# Shaping a minibinder against ApaG

The target is the bacterial protein ApaG.

Target sequence: MYSAETDQVSVTVEPHFIAKESNSGVDYYIYSYTITLKNNGRQNCQLISRHWVIRDGLGREEHVVGDGVVGKQPVIRPGETYSYRSGCPLATPTGSMRGTYHMQDQSGGRFEIKIPLFFLRPDCPRFSPTTSSSASALY

Starting binder sequence: SKEELKRILKLFYDAVEKAIKNASKKLKKKIKKLKKKAEKALDKGDYKTTMENVIVSYLALKEAGIKGSNKMYNALVAIIIFVREN

Structure prediction before any mutation:
């Protein structure tokens, strides 16, 4: 579990290993990760966009920038959490992810919060049907 | 549902085909073959094979140095999560 807090908004990341698979001689590794944002502040905040930096085991980096997460721009009230799950396929056994969320407060002010660097490794906990998970929208 | 996955699959390959517009004939042929395999698997309800061909398509773009789009990545992730949960 990985955690960081910026401007009273905490970001917690739980990565899971889904599978190693092969298709037509191409090996790949599938990960998922659960993100939980908690608003420890006194005002509403809204997630506007995200910027991911995804690095594979060969040091290749990809940047994913776009509005929202899983098709949503949630407003998170004081004391509330918002959780979502996403996935990351890699061509290498290991990799890492880091990034930022671009947020908006109640007065329309914009601020960025850090997503902690987290590692994608085959020894991450496996996601299983008996494991509780937060509700999320498929995108 | 099968219909939902079919819609997401179309979104994914529309984004891929736009991204490879100026790519080599070899890559375009590879993507066409992978797309056909994914569509056939989906018609049979074989969601794991559908996802596998989608992932290989995405990784082929990365190997060729072709940047994906936000729409492509969102559709890829949606397919992975759908198959994992079904």

Every structure here is predicted, and every binding outcome is computed from those structures rather than measured.

## The middle of binder helix 3

What does Ile55→Lys/Leu59→Ile do to predicted complex formation? Complex formation is predicted to be strongly disfavoured relative to the starting design. Originally, binder Ile55 lies against target Tyr28, Ile30 and Pro89, and binder Leu59 against target Tyr28 and Ala91. The variant cannot be placed reliably, so its contacts are unknown. Burying a charged lysine in this hydrophobic patch is a likely cost, but the effects of the two replacements cannot be separated.

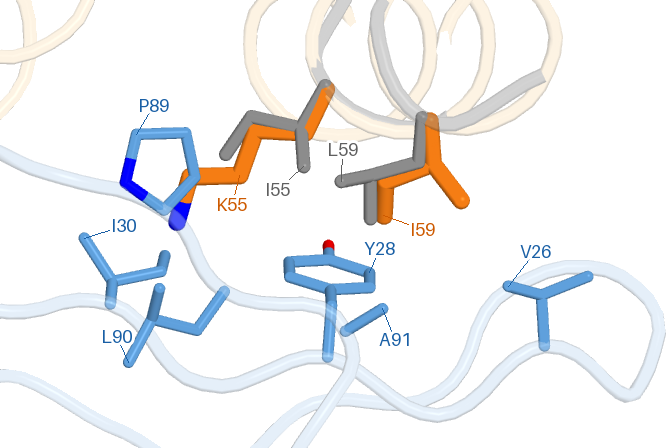
Ile55→Lys/Leu59→Ile laid onto the earlier pose, with old side chains in gray, new ones in orange and target residues, including Tyr28, Ile30, Pro89 and Ala91, in blue. In every panel, a dashed line is a polar contact in that particular model; the discussion ignores those that don't recur across predictions.

Is the Tyr58→Leu variant predicted to hold onto the target as well as the starting design? No, it is predicted to hold on less well. Binder Tyr58 hydrogen-bonds to target Glu62 and rests on target Pro89. Leucine makes no lasting contact, and the binder adopts a different pose, suggesting that tyrosine's ring and hydroxyl help position it.

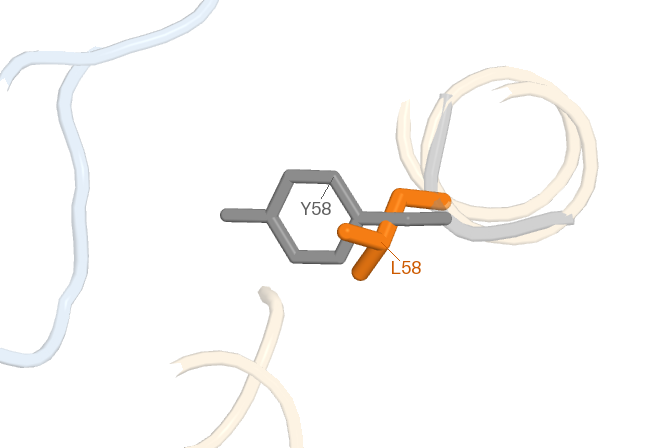
Tyr58→Leu, with the old binder laid onto the new pose and no target residue near enough to draw.

Would the Ile55→Trp variant be expected to bind less well than the best design so far? Yes, it is predicted to bind much less well. Isoleucine's fit against target Tyr28, Ile30 and Pro89 gives way to an uncertain binding arrangement. Tryptophan is hydrophobic too, but its double ring is probably too bulky here.

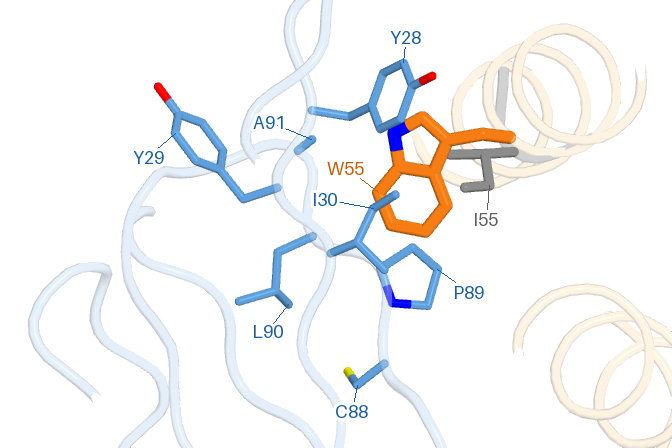
Ile55→Trp laid onto the earlier pose, beside target Tyr28, Ile30 and Pro89.

## Around target Glu21 and Asn23

How does Glu52→Arg affect complex formation in the model? Complex formation is predicted to be favoured, and the replacement is carried forward. Binder Glu52 touched target Asn23 and Tyr28 but held its negative charge near target Glu21. Arginine forms a salt bridge with that glutamate and a backbone hydrogen bond to Asn23. Nearby, binder Asn53 gains a hydrogen bond to target Asn23, while binder Lys48 loses its bridge to target Glu21. Relief of charge repulsion plausibly explains the gain.

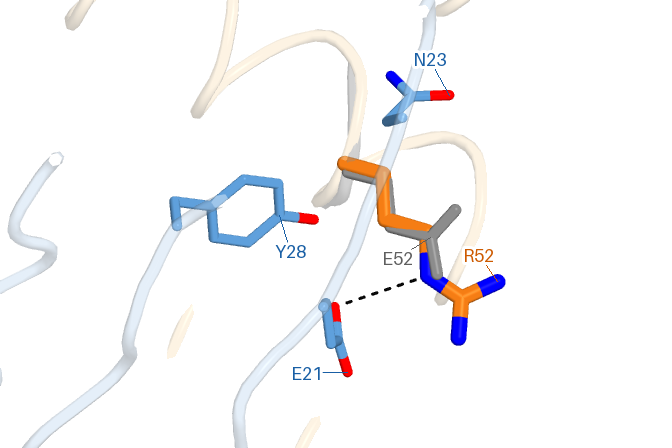
Glu52→Arg beside target Glu21, Asn23 and Tyr28.

Does the modelled Val56→Ile variant hold on as well as this new best design? No, its predicted hold is weaker. Both side chains touch target Asn23, Val26 and Tyr28, but binder Arg52 and Asn53 lose their hydrogen bonds to target Asn23. The extra methyl group may nudge these neighbours out of place.

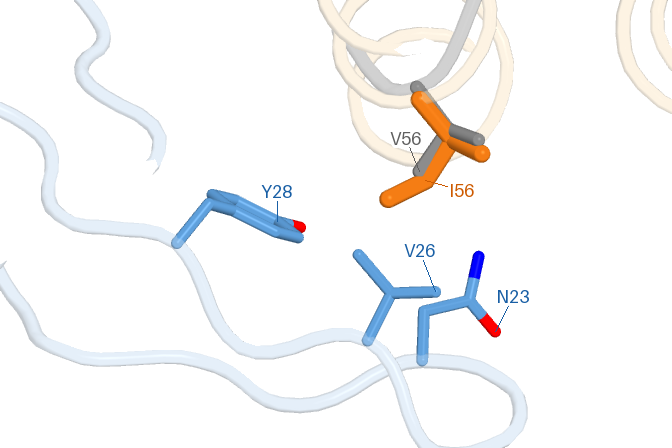
Val56→Ile beside target Asn23, Val26 and Tyr28.

Would Asn53→Ala bind less well in the model than the best design so far? Yes, weaker binding is predicted. Alanine only grazes target Asn23 and cannot supply asparagine's side-chain hydrogen bond. Binder Arg52 also parts from Asn23, and binder Val56 from target Val26, so this whole edge appears to loosen.

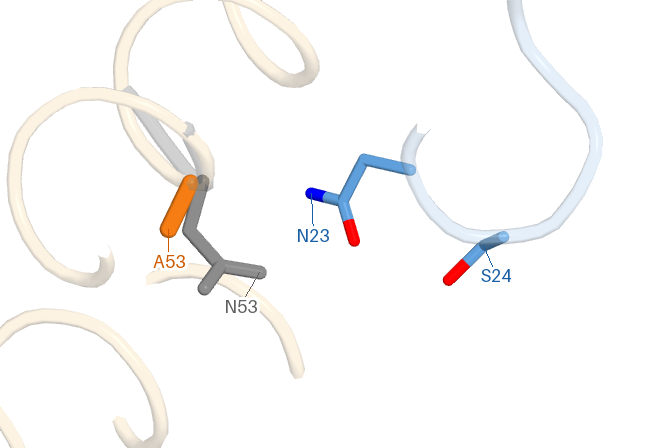
Asn53→Ala near target Asn23 and Ser24.

What is the expected effect of Arg7→Lys/Arg52→Lys on complex formation? The pair is predicted to leave it about unchanged and is not kept. Binder position 7, on helix 1, has no stable target contact with either residue. Binder Lys52 keeps the contacts with target Asn23 but lacks arginine's salt bridge to target Glu21. Avoiding a negative charge at position 52 may therefore matter more than forming that bridge.

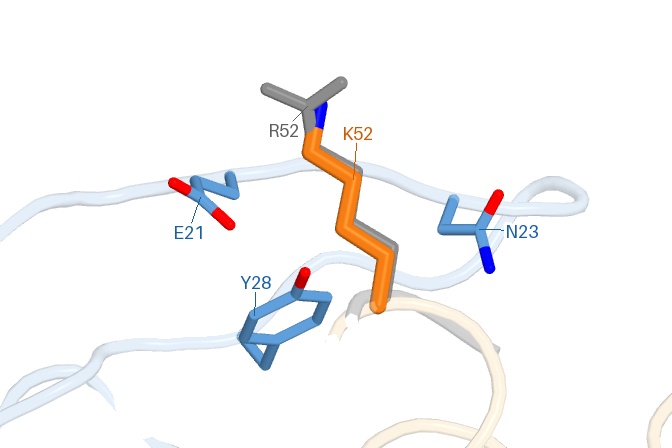
Arg52→Lys beside target Glu21, Asn23 and Tyr28.

## The target's strands and the interface rim

Is the Tyr73→Lys variant expected to hold onto the target as well as before? No, its predicted hold is far weaker. On binder helix 4, Tyr73 lies against target Ile54 and Val64 and hydrogen-bonds to the backbone of target Gly87. With lysine, the model finds no dependable placement. A flexible, charged chain probably cannot replace a ring that both covers hydrophobic surface and positions a hydroxyl.

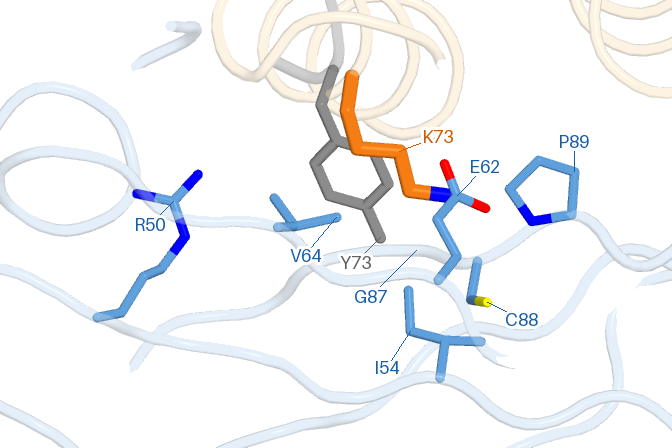
Tyr73→Lys among target residues including Ile54, Val64 and Gly87.

Would Leu34→Trp/Glu85→Asp be expected to bind less well than the best design so far? No, it is predicted to bind far better, and both replacements are carried forward. On binder helix 2, Leu34 scarcely reached target Ser24, whereas tryptophan rests against it and forms a hydrogen bond. Binder Asp85 preserves glutamate's salt bridge to target Arg85. Binder Arg84 also gains contact with target Phe127, while binder Asn53 loses its bond to target Asn23. Tryptophan's reach and aspartate's shorter chain could each contribute, but neither is tested alone.

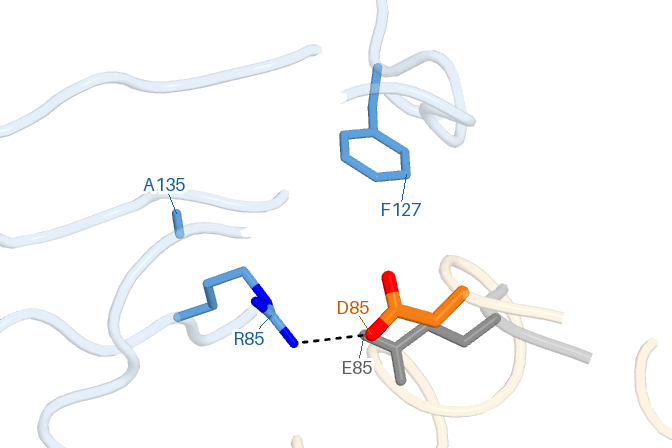
Glu85→Asp with target Arg85, Phe127 and Ala135.

What does Lys48→Arg do to modelled complex formation? It is predicted to make little difference, so lysine stays. Arginine turns a glancing contact with target Glu21 into a salt bridge. Binder Arg52 already pairs with that glutamate, which may leave little for a second positive partner to add.

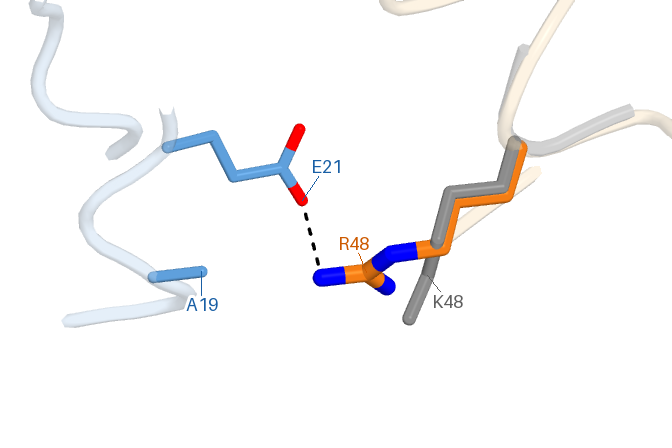
Lys48→Arg near target Ala19 and Glu21.

## Around target Pro89

Does the Ile80→Tyr variant hold on as well as before in the model? No, it is predicted to hold on far less well. Binder Ile80 sits against target Pro89, but tyrosine meets target Ser136, Ala137 and Leu138 in a shifted pose. Despite some new contacts elsewhere, binder Ile55 loses its packing with target Ile30, and binder Arg52 with target Glu21. The larger ring seems not to fit the original arrangement.

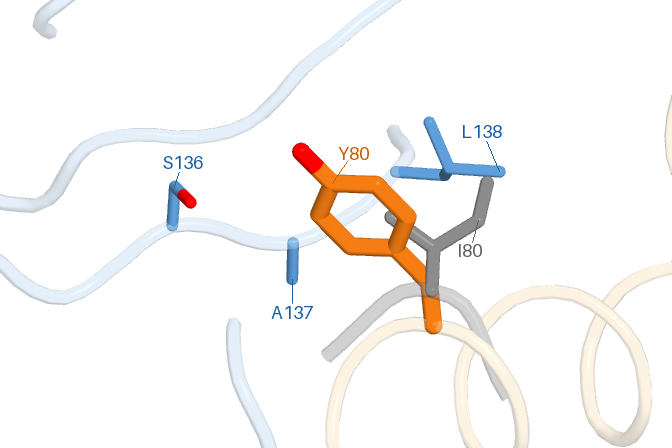
Ile80→Tyr, with the old binder laid onto the new pose, beside target Ser136, Ala137 and Leu138.

Would the modelled Ile55→Leu variant bind less well than the best design so far? Yes, predicted binding is much weaker. Leucine touches the same target residues, Tyr28, Ile30 and Pro89, so local contacts do not explain the drop. Elsewhere, binder Trp34, Tyr58 and Leu59 lose their packing against target Ser24, Pro89 and Ala91, respectively. Moving the side chain's branch point may alter how the helix settles.

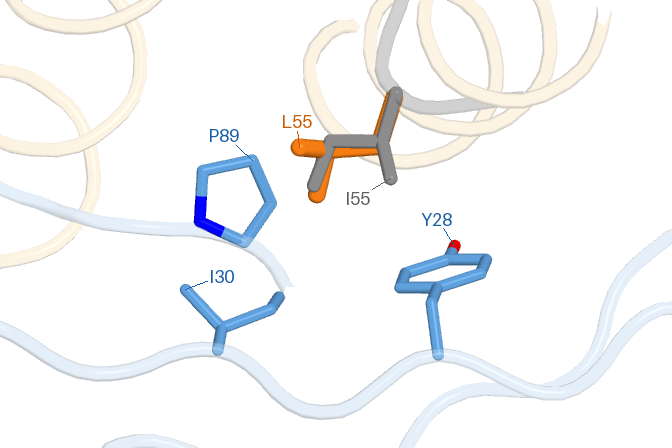
Ile55→Leu against target Tyr28, Ile30 and Pro89.

## Along binder helices 3 and 4

How does Asn53→Ile/Ile81→Trp affect predicted complex formation? It is predicted to be strongly disfavoured. Binder position 53 only brushes target Asn23 with either residue. At binder position 81, tryptophan trades isoleucine's contact with target Ser86 for target Ser32, Arg85 and Phe127. Meanwhile, binder Trp34 lets go of target Ser24, and binder Arg52 loses packing with target Glu21. Added bulk may disturb these distant contacts, though either replacement could be responsible.

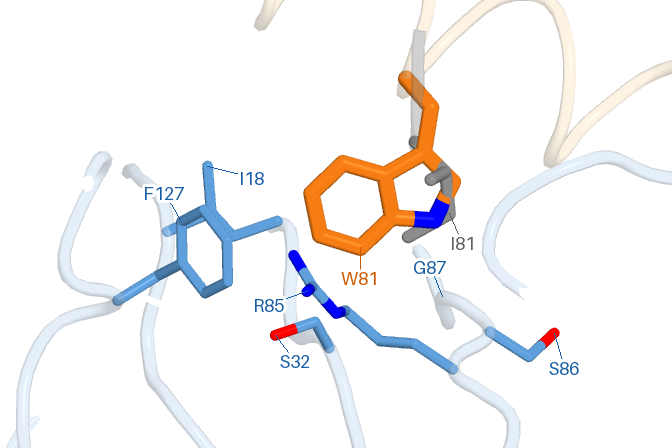
Ile81→Trp among target residues including Ser32, Arg85, Ser86 and Phe127.

Is the Arg84→Ile variant predicted to hold onto the target as well as before? Yes, it is predicted to hold on even better, and the replacement is kept. Binder Arg84 touched target Ile18 and Phe127 and hydrogen-bonded to target Ser32, but it also lay against the positively charged target Arg85. Isoleucine retains just the hydrophobic contacts with Ile18 and Phe127. Removing the repulsion apparently outweighs losing the hydrogen bond.

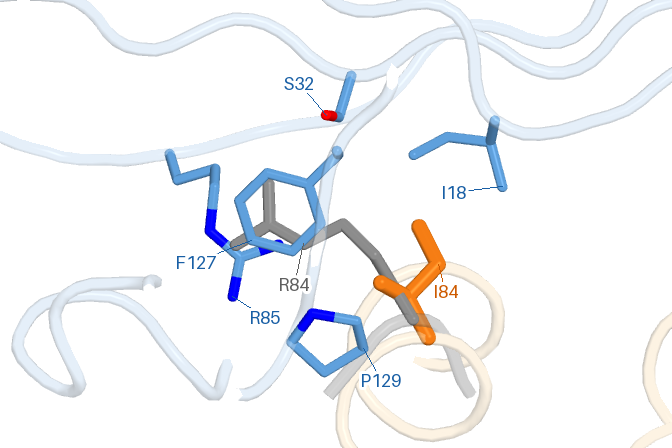
Arg84→Ile with target Ile18, Ser32, Arg85 and Phe127.

Would Asn53→Asp be expected to bind less well than the best design so far? No, it is predicted to bind about as well, and asparagine stays. Aspartate hydrogen-bonds to target Asn23, which asparagine now hardly reaches, but binder Tyr58 loses its packing with target Pro89. The two effects may cancel.

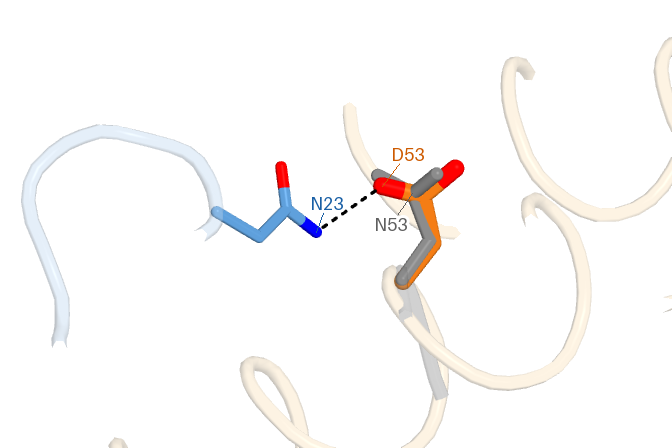
Asn53→Asp beside target Asn23.

What is the expected effect of Glu63→Trp/Tyr73→Lys on complex formation? Complex formation is predicted to be strongly disfavoured. Binder Trp63 gives up glutamate's salt bridge to target Arg60. Binder Lys73 still touches target Val64, but exchanges tyrosine's contacts with target Ile54 and Gly87 for a salt bridge to target Glu62 and a hydrogen bond to the backbone of target His63. The pose shifts, and binder Val77 leaves target Ser86 and Gly87. Tyr73→Lys was very costly alone and may suffice to explain this result, leaving tryptophan's share unknown.

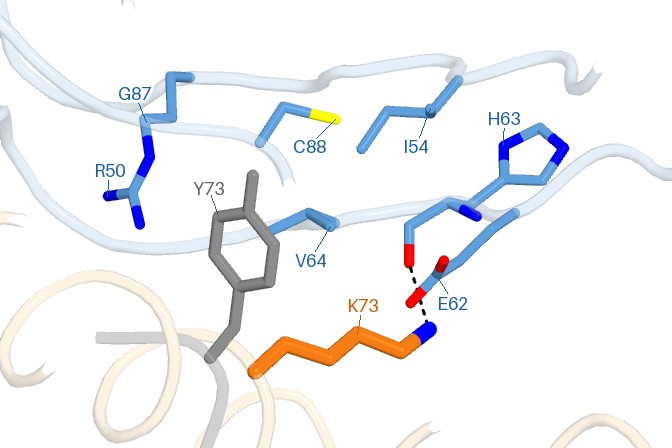
Tyr73→Lys with target Ile54, Glu62, His63, Val64 and Gly87.

## The whole interface

The best design overall carries Leu34→Trp/Glu52→Arg/Arg84→Ile/Glu85→Asp. It is predicted to bind far better than the starting design, and its interface is modelled with confidence.

Final binder sequence: SKEELKRILKLFYDAVEKAIKNASKKLKKKIKKWKKKAEKALDKGDYKTTMRNVIVSYLALKEAGIKGSNKMYNALVAIIIFVIDN

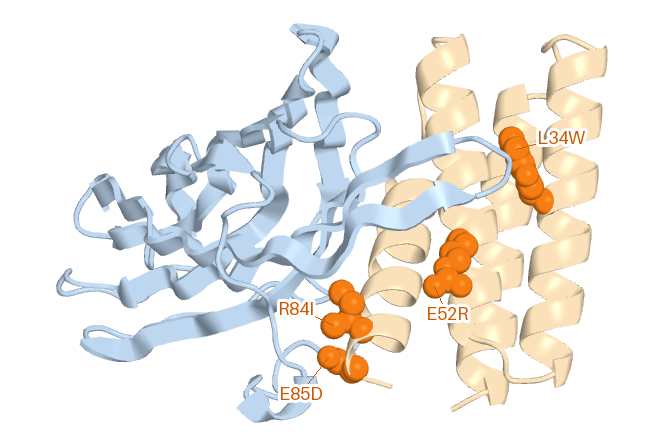
The final complex, with the target in pale blue, the binder in pale orange and side chains that differ from the start as orange spheres.

The predictions favour a closely fitted hydrophobic centre, with binder Ile55, Val56, Leu59 and Ile80 covering the patch around target Tyr28, Ile30 and Pro89. They also favour tyrosines at binder positions 58 and 73, where each combines packing with a hydrogen bond.

At the rim, they prefer a positive residue at binder position 52, near target Glu21, and an uncharged, hydrophobic one at binder position 84, near target Ile18, Arg85 and Phe127. Binder Trp34 and Asp85, facing target Ser24 and Arg85, are favoured as a pair.

The predictions argue against like charges facing each other, lysine at binder position 73 and large rings at binder positions 55 or 80. Even subtle changes of shape at binder positions 55 and 56 weaken predicted binding, while an extra polar contact at binder position 48 or 53 brings no clear benefit.